Mutating a nanobody against formate dehydrogenase

The target is formate dehydrogenase from Gammaproteobacteria, possibly a single domain of it: MKVSESSVEHLVKMANQIVANVPAITPEARIENAAAHMKRFWTPVMTAKLKEHASHGAGELSPEAVRAVGLV

The starting nanobody, numbered sequentially along its chain, is: QVQLVESGGGLVQPGGSLRLSCAASGISDNYNYMGWYRQAPGKQRELVARSYFGASPEYADSVKGRFTISRDNDKSTVYLQMNSLKPEDTAVYYCNIIIFNPETAKWESSWGQGTQVTVSS

Folding the sequences together gives this model.
């Protein structure tokens, strides 16, 4: 089923956008706040899927997004 | 509707202290950013201190070690303790809150009306 692949690509884009748009000044604050945002608003299925993707070298995630996913 | 009520400003001599308070109403949880900005005459509004959800507070370099931001989440209130005040700290101090709107997926900013702090001998 192709829905899962679309869903992962969408999650990657969302994670990058969350990190870019949290109201934080420093990279560490952005990473921590992005992780808190995902924990608050994402379902366990969404977070598990993105973590699985990231464990395979997830090149389309920004470096800050990779770090944020690691904290979820 | 979010409303912010600032208090604690006033006239103080150099070296003195003041504590600003900002009480927020119309918010549903503590998932927000609260902070203080200031604007001196003829200057742009600048960040003084910001309290982040889940992270350490951030301060302008000019106030580090002298000012401390803190929150009382039960009262939806943020405080700014200002010690060792200098004439260059003279400004209108504005409270700011940034709230995530899950319907629009956007962070939305609201401001208080400001409280004057004057440091003069």
């Amino acid at each position: 089923m192709k829905v899962s692949e679309s869903s992962v690509e969408h999650l990657v884009k969302m994670a990058n956008q969350i990190v870019a748009n949290v109201p934080a000044i420093t990279p560490e604050a952005r990473i921590e706040n992005a992780a808190a945002h995902m924990k608050r608003f994402w379902t366990p299925v969404m977070t598990a899927k993105l973590k699985e993707h990231a464990s395979h070298g997830a090149g389309e995630l920004s470096p800050e997004a990779v770090r944020a996913v690691g904290l979820v | 509707q979010v409303q912010l009520v600032e208090s604690g400003g006033g006239l103080v001599q150099p070296g003195g202290s003041l504590r600003l308070s900002c009480a927020a109403s119309g918010i549903s949880d503590n998932y927000n950013y609260m902070g203080w900005y200031r604007q001196a005459p003829g200057k742009q509004r600048e960040l003084v201190a910001r309290s982040y959800f889940g992270a350490s507070p951030e301060y302008a370099d000019s106030v580090k070690g002298r000012f401390t931001i803190s929150r009382d989440n039960d009262k939806s209130t943020v405080y700014l303790q200002m010690n060792s005040l200098k004439p260059e700290d003279t400004a209108v101090y504005y409270c700011n809150i940034i709230i995530f709107n899950p319907e629009t997926a956007k962070w939305e900013s609201s401001w208080g009306q400001g409280t004057q702090v004057t440091v003069s001998s």

All structures and binding effects described here, however plausible, are computed rather than measured.

1. The first round tests S109R in the nanobody's CDR3, where the serine makes no lasting contact with the target. Predicted binding by the variant resembles that of the parent sequence, which is retained. The arginine also finds no stable partner, so its added length and charge probably fall outside the interface.

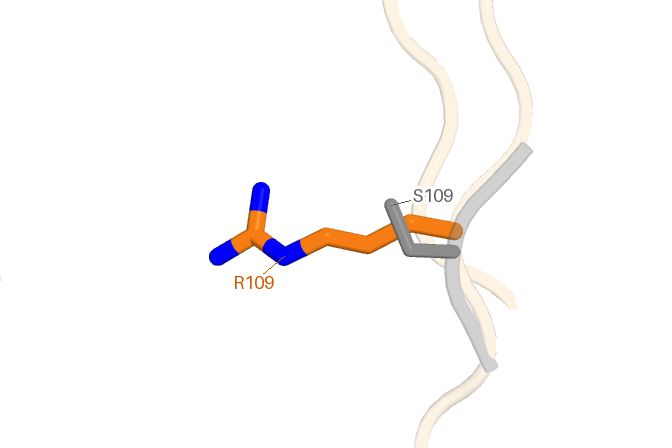
S109R, with no target residue near enough to draw; in the close-ups the old side chain is gray, the new one orange and target residues blue. Only one of the repeated predictions is pictured each time, with dashes for its possible hydrogen bonds; the discussion ignores those that don't recur across predictions.

2. D29N+A55L alters an aspartate in CDR1 that forms a salt bridge with target R40 and an alanine in CDR2 that grazes target E32 and N33. The pair is predicted to weaken binding and is discarded. The variant cannot be placed reliably on the target. Loss of the charge and crowding by leucine are both plausible causes, and this round cannot separate them.

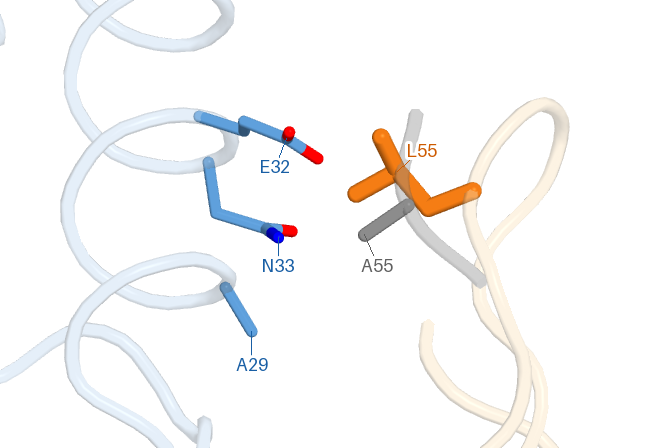
A55L, overlaid on the parent pose, with target A29, E32 and N33.

3. Y33R replaces a CDR1 tyrosine that lies against target P23 and N33 and hydrogen-bonds to the latter. The modelled interaction suffers badly, and the parent sequence stays. No dependable pose emerges, but a long, charged side chain is likely a poor partner for the nonpolar ring of a proline.

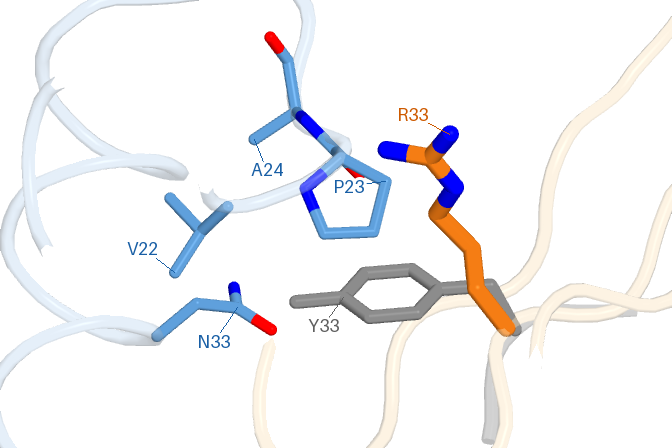
Y33R, overlaid on the parent pose, with target V22, P23, A24 and N33.

4. Y33D puts a short acid in place of the same tyrosine, beside target P23 and N33. Predicted engagement is reduced relative to the parent sequence, and the mutation is dropped. The binding mode is again uncertain. Since both charges fare poorly, the cost may lie in shielding any charged group from water here.

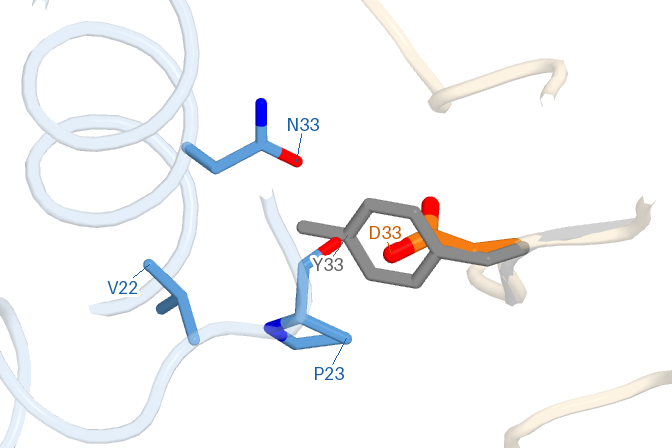
Y33D, overlaid on the parent pose, with target V22, P23 and N33.

5. F100L changes the CDR3 phenylalanine that rests on target H37 and F41. The computed effect is strongly unfavorable, so phenylalanine remains. Although the variant's contacts cannot be established, the result suggests that a branched hydrophobic group is no substitute for a flat ring against these aromatic residues.

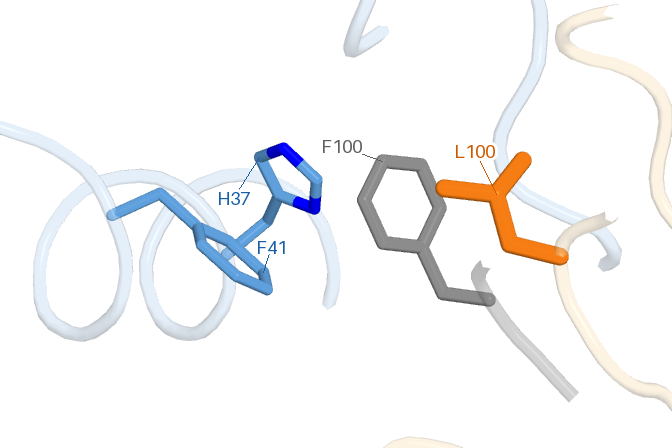
F100L with target H37 and F41.

6. D29L+E58D alters the nanobody's partner for target R40 together with a CDR2 glutamate that lies against target I25 and hydrogen-bonds to the I25 backbone and to T26. Relative to the parent sequence, the pair greatly weakens the predicted association and is rejected. No clear pose results. Leucine cannot form a salt bridge, and aspartate may be too short to reach the target loop, but their separate costs are unknown.

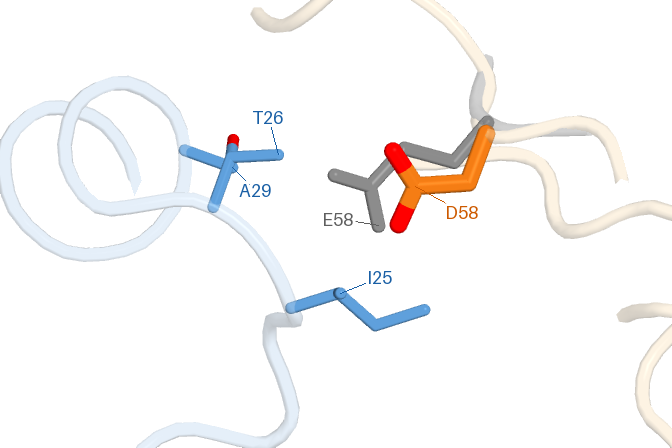
E58D, overlaid on the parent pose, with target I25, T26 and A29.

7. Y33D+A55I changes the tyrosine on target P23 and N33 and the alanine at the edge of target E32 and N33. Predicted binding trails far behind that of the parent sequence, which stands. The complex is poorly defined. The loss exceeds that from Y33D alone, suggesting that a bulky, branched residue at nanobody position 55 adds a penalty, at least in this combination.

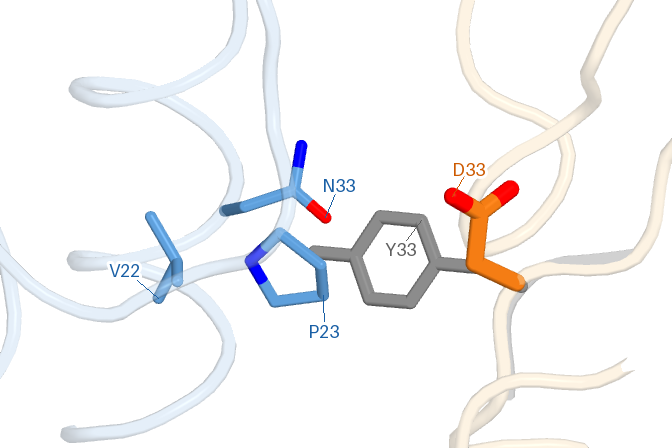
Y33D, overlaid on the parent pose, with target V22, P23 and N33.

8. Y31R replaces a CDR1 tyrosine that hydrogen-bonds to target H37 and lies across H37, R40 and F41. The mutation is expected to weaken binding severely and is not kept. Without a trustworthy pose the cause is conjectural, but the new positive charge would sit close to that of target R40.

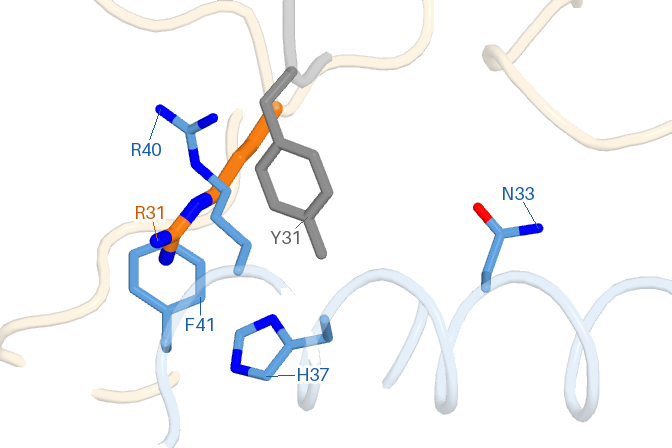
Y31R, overlaid on the parent pose, with target N33, H37, R40 and F41.

9. F100M exchanges the ring resting on target H37 and F41 for a flexible, sulfur-containing chain. The predicted interaction suffers, though less than with leucine, and the parent sequence is retained. The variant's placement is unresolved. Methionine may adapt to the aromatic surface better than leucine does while still falling short of a ring.

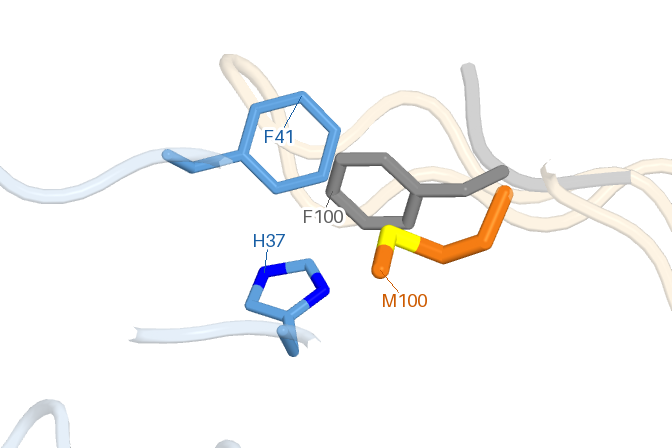
F100M, overlaid on the parent pose, with target H37 and F41.

10. D29V changes only the aspartate paired with target R40. Modelled engagement is reduced, and the mutation is set aside. No reliable pose is obtained. Every variant lacking this acid has lost ground, and this isolated case suggests that pairing with R40 contributes in the starting design.

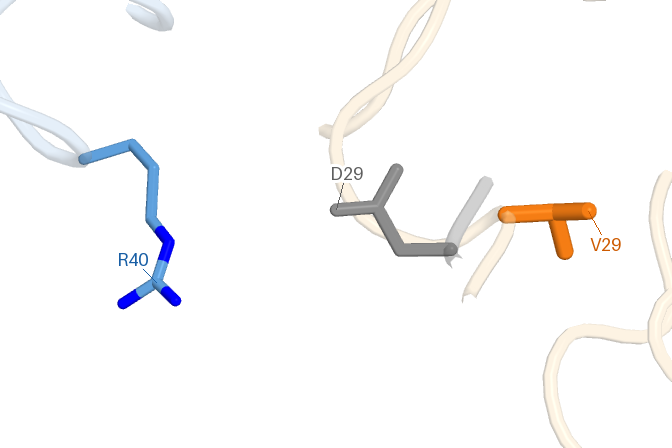
D29V with target R40.

11. Y31F+Y52W removes the hydroxyl from the tyrosine bonded to target H37 and enlarges a CDR2 tyrosine that only brushes target N33. The pair is predicted to be unfavorable and is not adopted. Its contacts remain uncertain. Phenylalanine cannot supply a side-chain hydrogen bond and tryptophan may crowd the target helix, so either could be responsible.

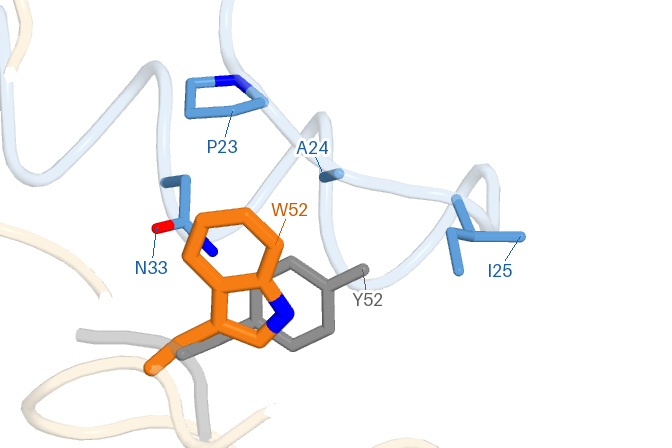
Y52W, overlaid on the parent pose, with target P23, A24, I25 and N33.

12. F100N sets a small amide where the phenylalanine meets target H37 and F41. Relative to the parent sequence, it sharply weakens the computed association and is discarded. The pose is indeterminate. Asparagine offers neither a ring nor much nonpolar surface, and all the substitutions at this position point toward an aromatic preference.

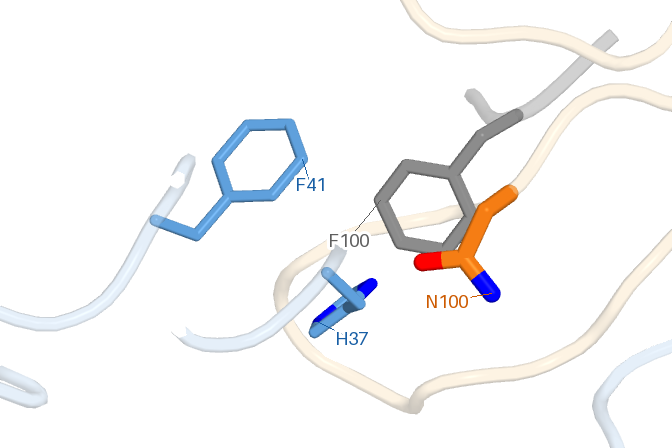
F100N with target H37 and F41.

13. Y33F removes the hydroxyl from the tyrosine that contacts target P23 and hydrogen-bonds to target N33. Predicted binding is comparable to that of the parent sequence, which keeps its tyrosine. The phenylalanine loses that bond but lies against target V22, P23 and N33. Elsewhere, nanobody A55 and S56 engage target E32, while nanobody E58 loses its bond to the T26 backbone. The hydroxyl appears dispensable, perhaps because these shifts compensate.

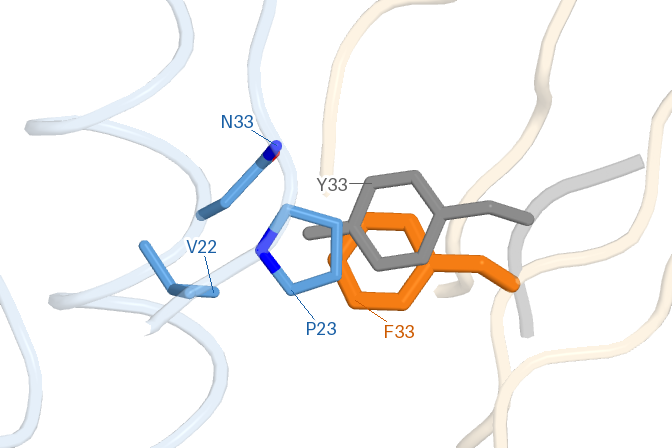
Y33F with target V22, P23 and N33.

14. Y31N+Y33Q replaces both CDR1 tyrosines, the first on target H37, R40 and F41 and the second on target P23 and N33. The pair is predicted to strengthen binding, and the variant becomes the parent sequence. Nanobody N31 keeps a hydrogen bond to H37 and contact with F41, while Q33 rests on P23 and bonds to its backbone. Nearby, nanobody N30 gains contact with F41 and a backbone hydrogen bond to R40, and F53 settles against R40. The nanobody gives up the D29 salt bridge, the E58 bond to the T26 backbone and the contact of F100 with F41. Smaller, neutral amides may let the loops reseat while still forming hydrogen bonds, but neither mutation can be credited alone.

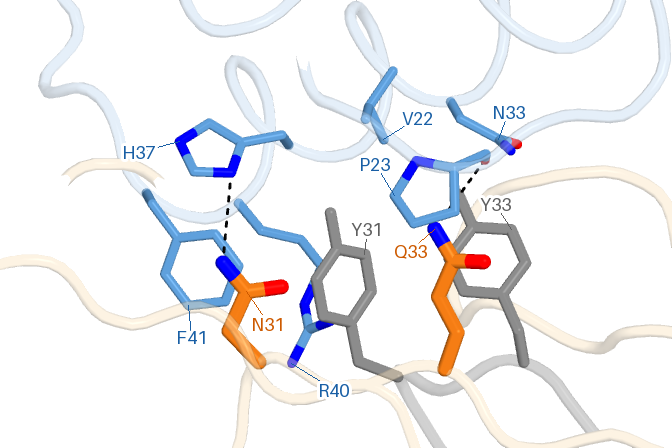
Y31N+Y33Q with target V22, P23, N33, H37, R40 and F41.

15. F53E changes the CDR2 phenylalanine that now lies against target R40. The modelled interaction benefits, and the mutation joins the parent sequence. Glutamate preserves the packing and adds a salt bridge with R40. The gain probably comes from giving this arginine an acidic partner again, a role that nanobody D29 no longer fills.

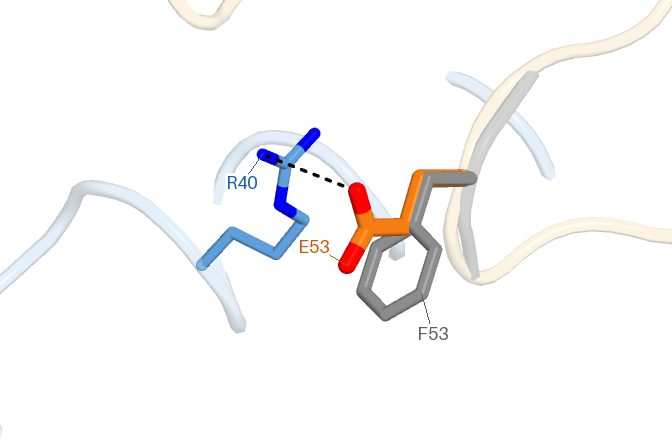
F53E with target R40.

16. N31R+S56Y alters the asparagine that contacts target H37 and F41 and a CDR2 serine whose backbone and side chain now hydrogen-bond to target E32. Predicted engagement is greatly reduced, so the parent sequence stays. The variant has no well-defined pose. Arginine at position 31 was already costly in round 8, although a bulky tyrosine could also disrupt the bonds to E32.

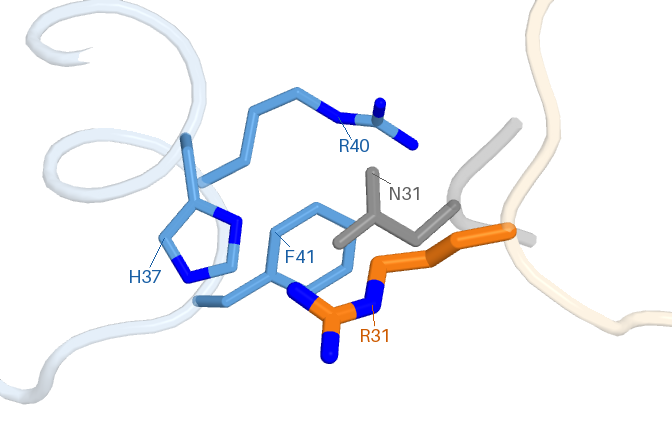
N31R, overlaid on the parent pose, with target H37, R40 and F41.

17. Y52R replaces the CDR2 tyrosine, which by now sits against target N33 and A36. The computed effect is strongly unfavorable, and tyrosine is kept. No convincing complex is found. Arginine probably covers this helical surface less well than a ring does, and it brings positive charge toward target R40.

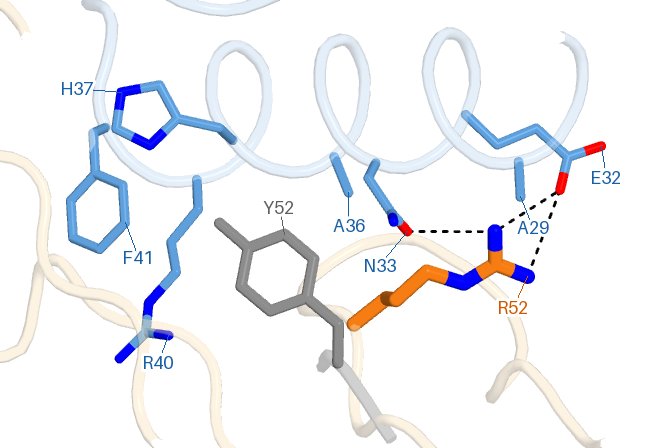
Y52R with target A29, E32, N33, A36, H37, R40 and F41.

18. I98L moves the branch point of a CDR3 side chain that touches target P23. Relative to the parent sequence, it strengthens the predicted association and is carried forward. Leucine touches the same proline, so the contacts do not explain the gain, though a better fit of shape is possible.

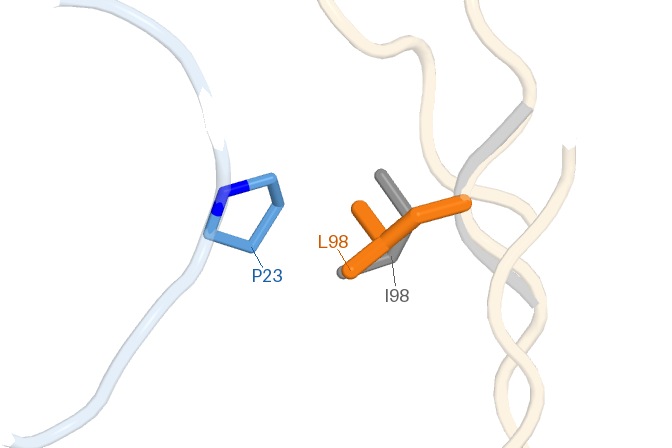
I98L with target P23.

19. Y52A removes the ring that now spans target N33, A36 and H37. Predicted binding falls far below that of the parent sequence, which is retained. The variant cannot be positioned with confidence. Because alanine adds no charge, this result and that of Y52R together suggest that the ring's coverage of the helix matters.

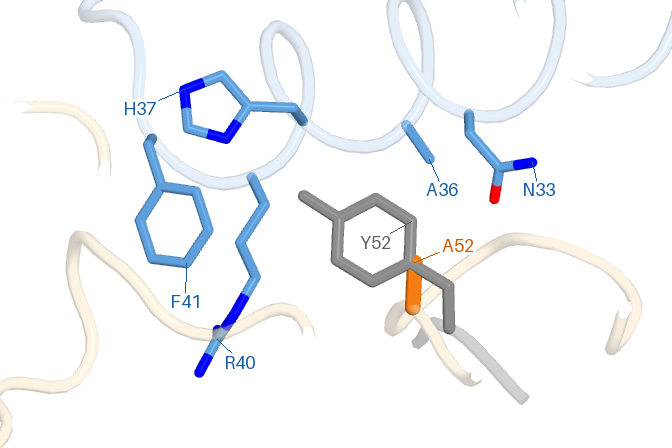
Y52A with target N33, A36, H37, R40 and F41.

The best design carries Y31N+Y33Q+F53E+I98L, has a confidently modelled interface and is predicted to bind far better than the starting nanobody. Its sequence is: QVQLVESGGGLVQPGGSLRLSCAASGISDNNNQMGWYRQAPGKQRELVARSYEGASPEYADSVKGRFTISRDNDKSTVYLQMNSLKPEDTAVYYCNILIFNPETAKWESSWGQGTQVTVSS

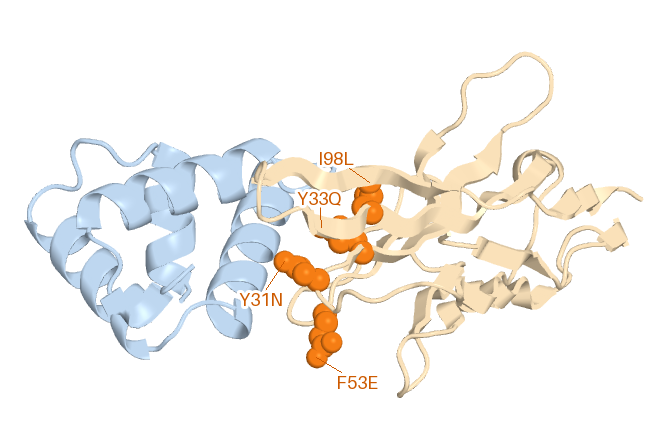
The final complex, with the target pale blue, the nanobody pale orange and the side chains that differ from the start shown as orange spheres.

The predictions favor a binder that engages both the target's helical surface from E32 to F41 and the loop around P23. On the helix, they favor aromatic rings at nanobody positions 52 and 100: Y52 covers target N33, A36 and H37, and F100 also meets H37. Target R40 suits an acidic partner, supplied first by nanobody D29 and ultimately by E53. Position 31 suits a neutral side chain that can hydrogen-bond to H37 while touching F41. The small nanobody residues A55 and S56 sit against target E32, and enlarging them lowers predicted binding, although this is tested only alongside other mutations.

At the loop, target P23 is surrounded by nanobody Q33, R50, L98 and W107. The predictions favor leucine over isoleucine at position 98 and an uncharged residue at 33, either an aromatic or glutamine in combination with N31. Nanobody E58 contacts target A24, I25 and A29 and hydrogen-bonds to the I25 backbone and N33; its length may matter, but is never tested alone. Framework L47 on target I25 and CDR3 A105 on target Q17 and N21 extend the interface and, like R50 and W107, are never varied.

The predictions disfavor charge of either sign at nanobody position 33, arginine at 31 or 52, loss of the ring at 52 or 100, and leaving target R40 without an acidic partner.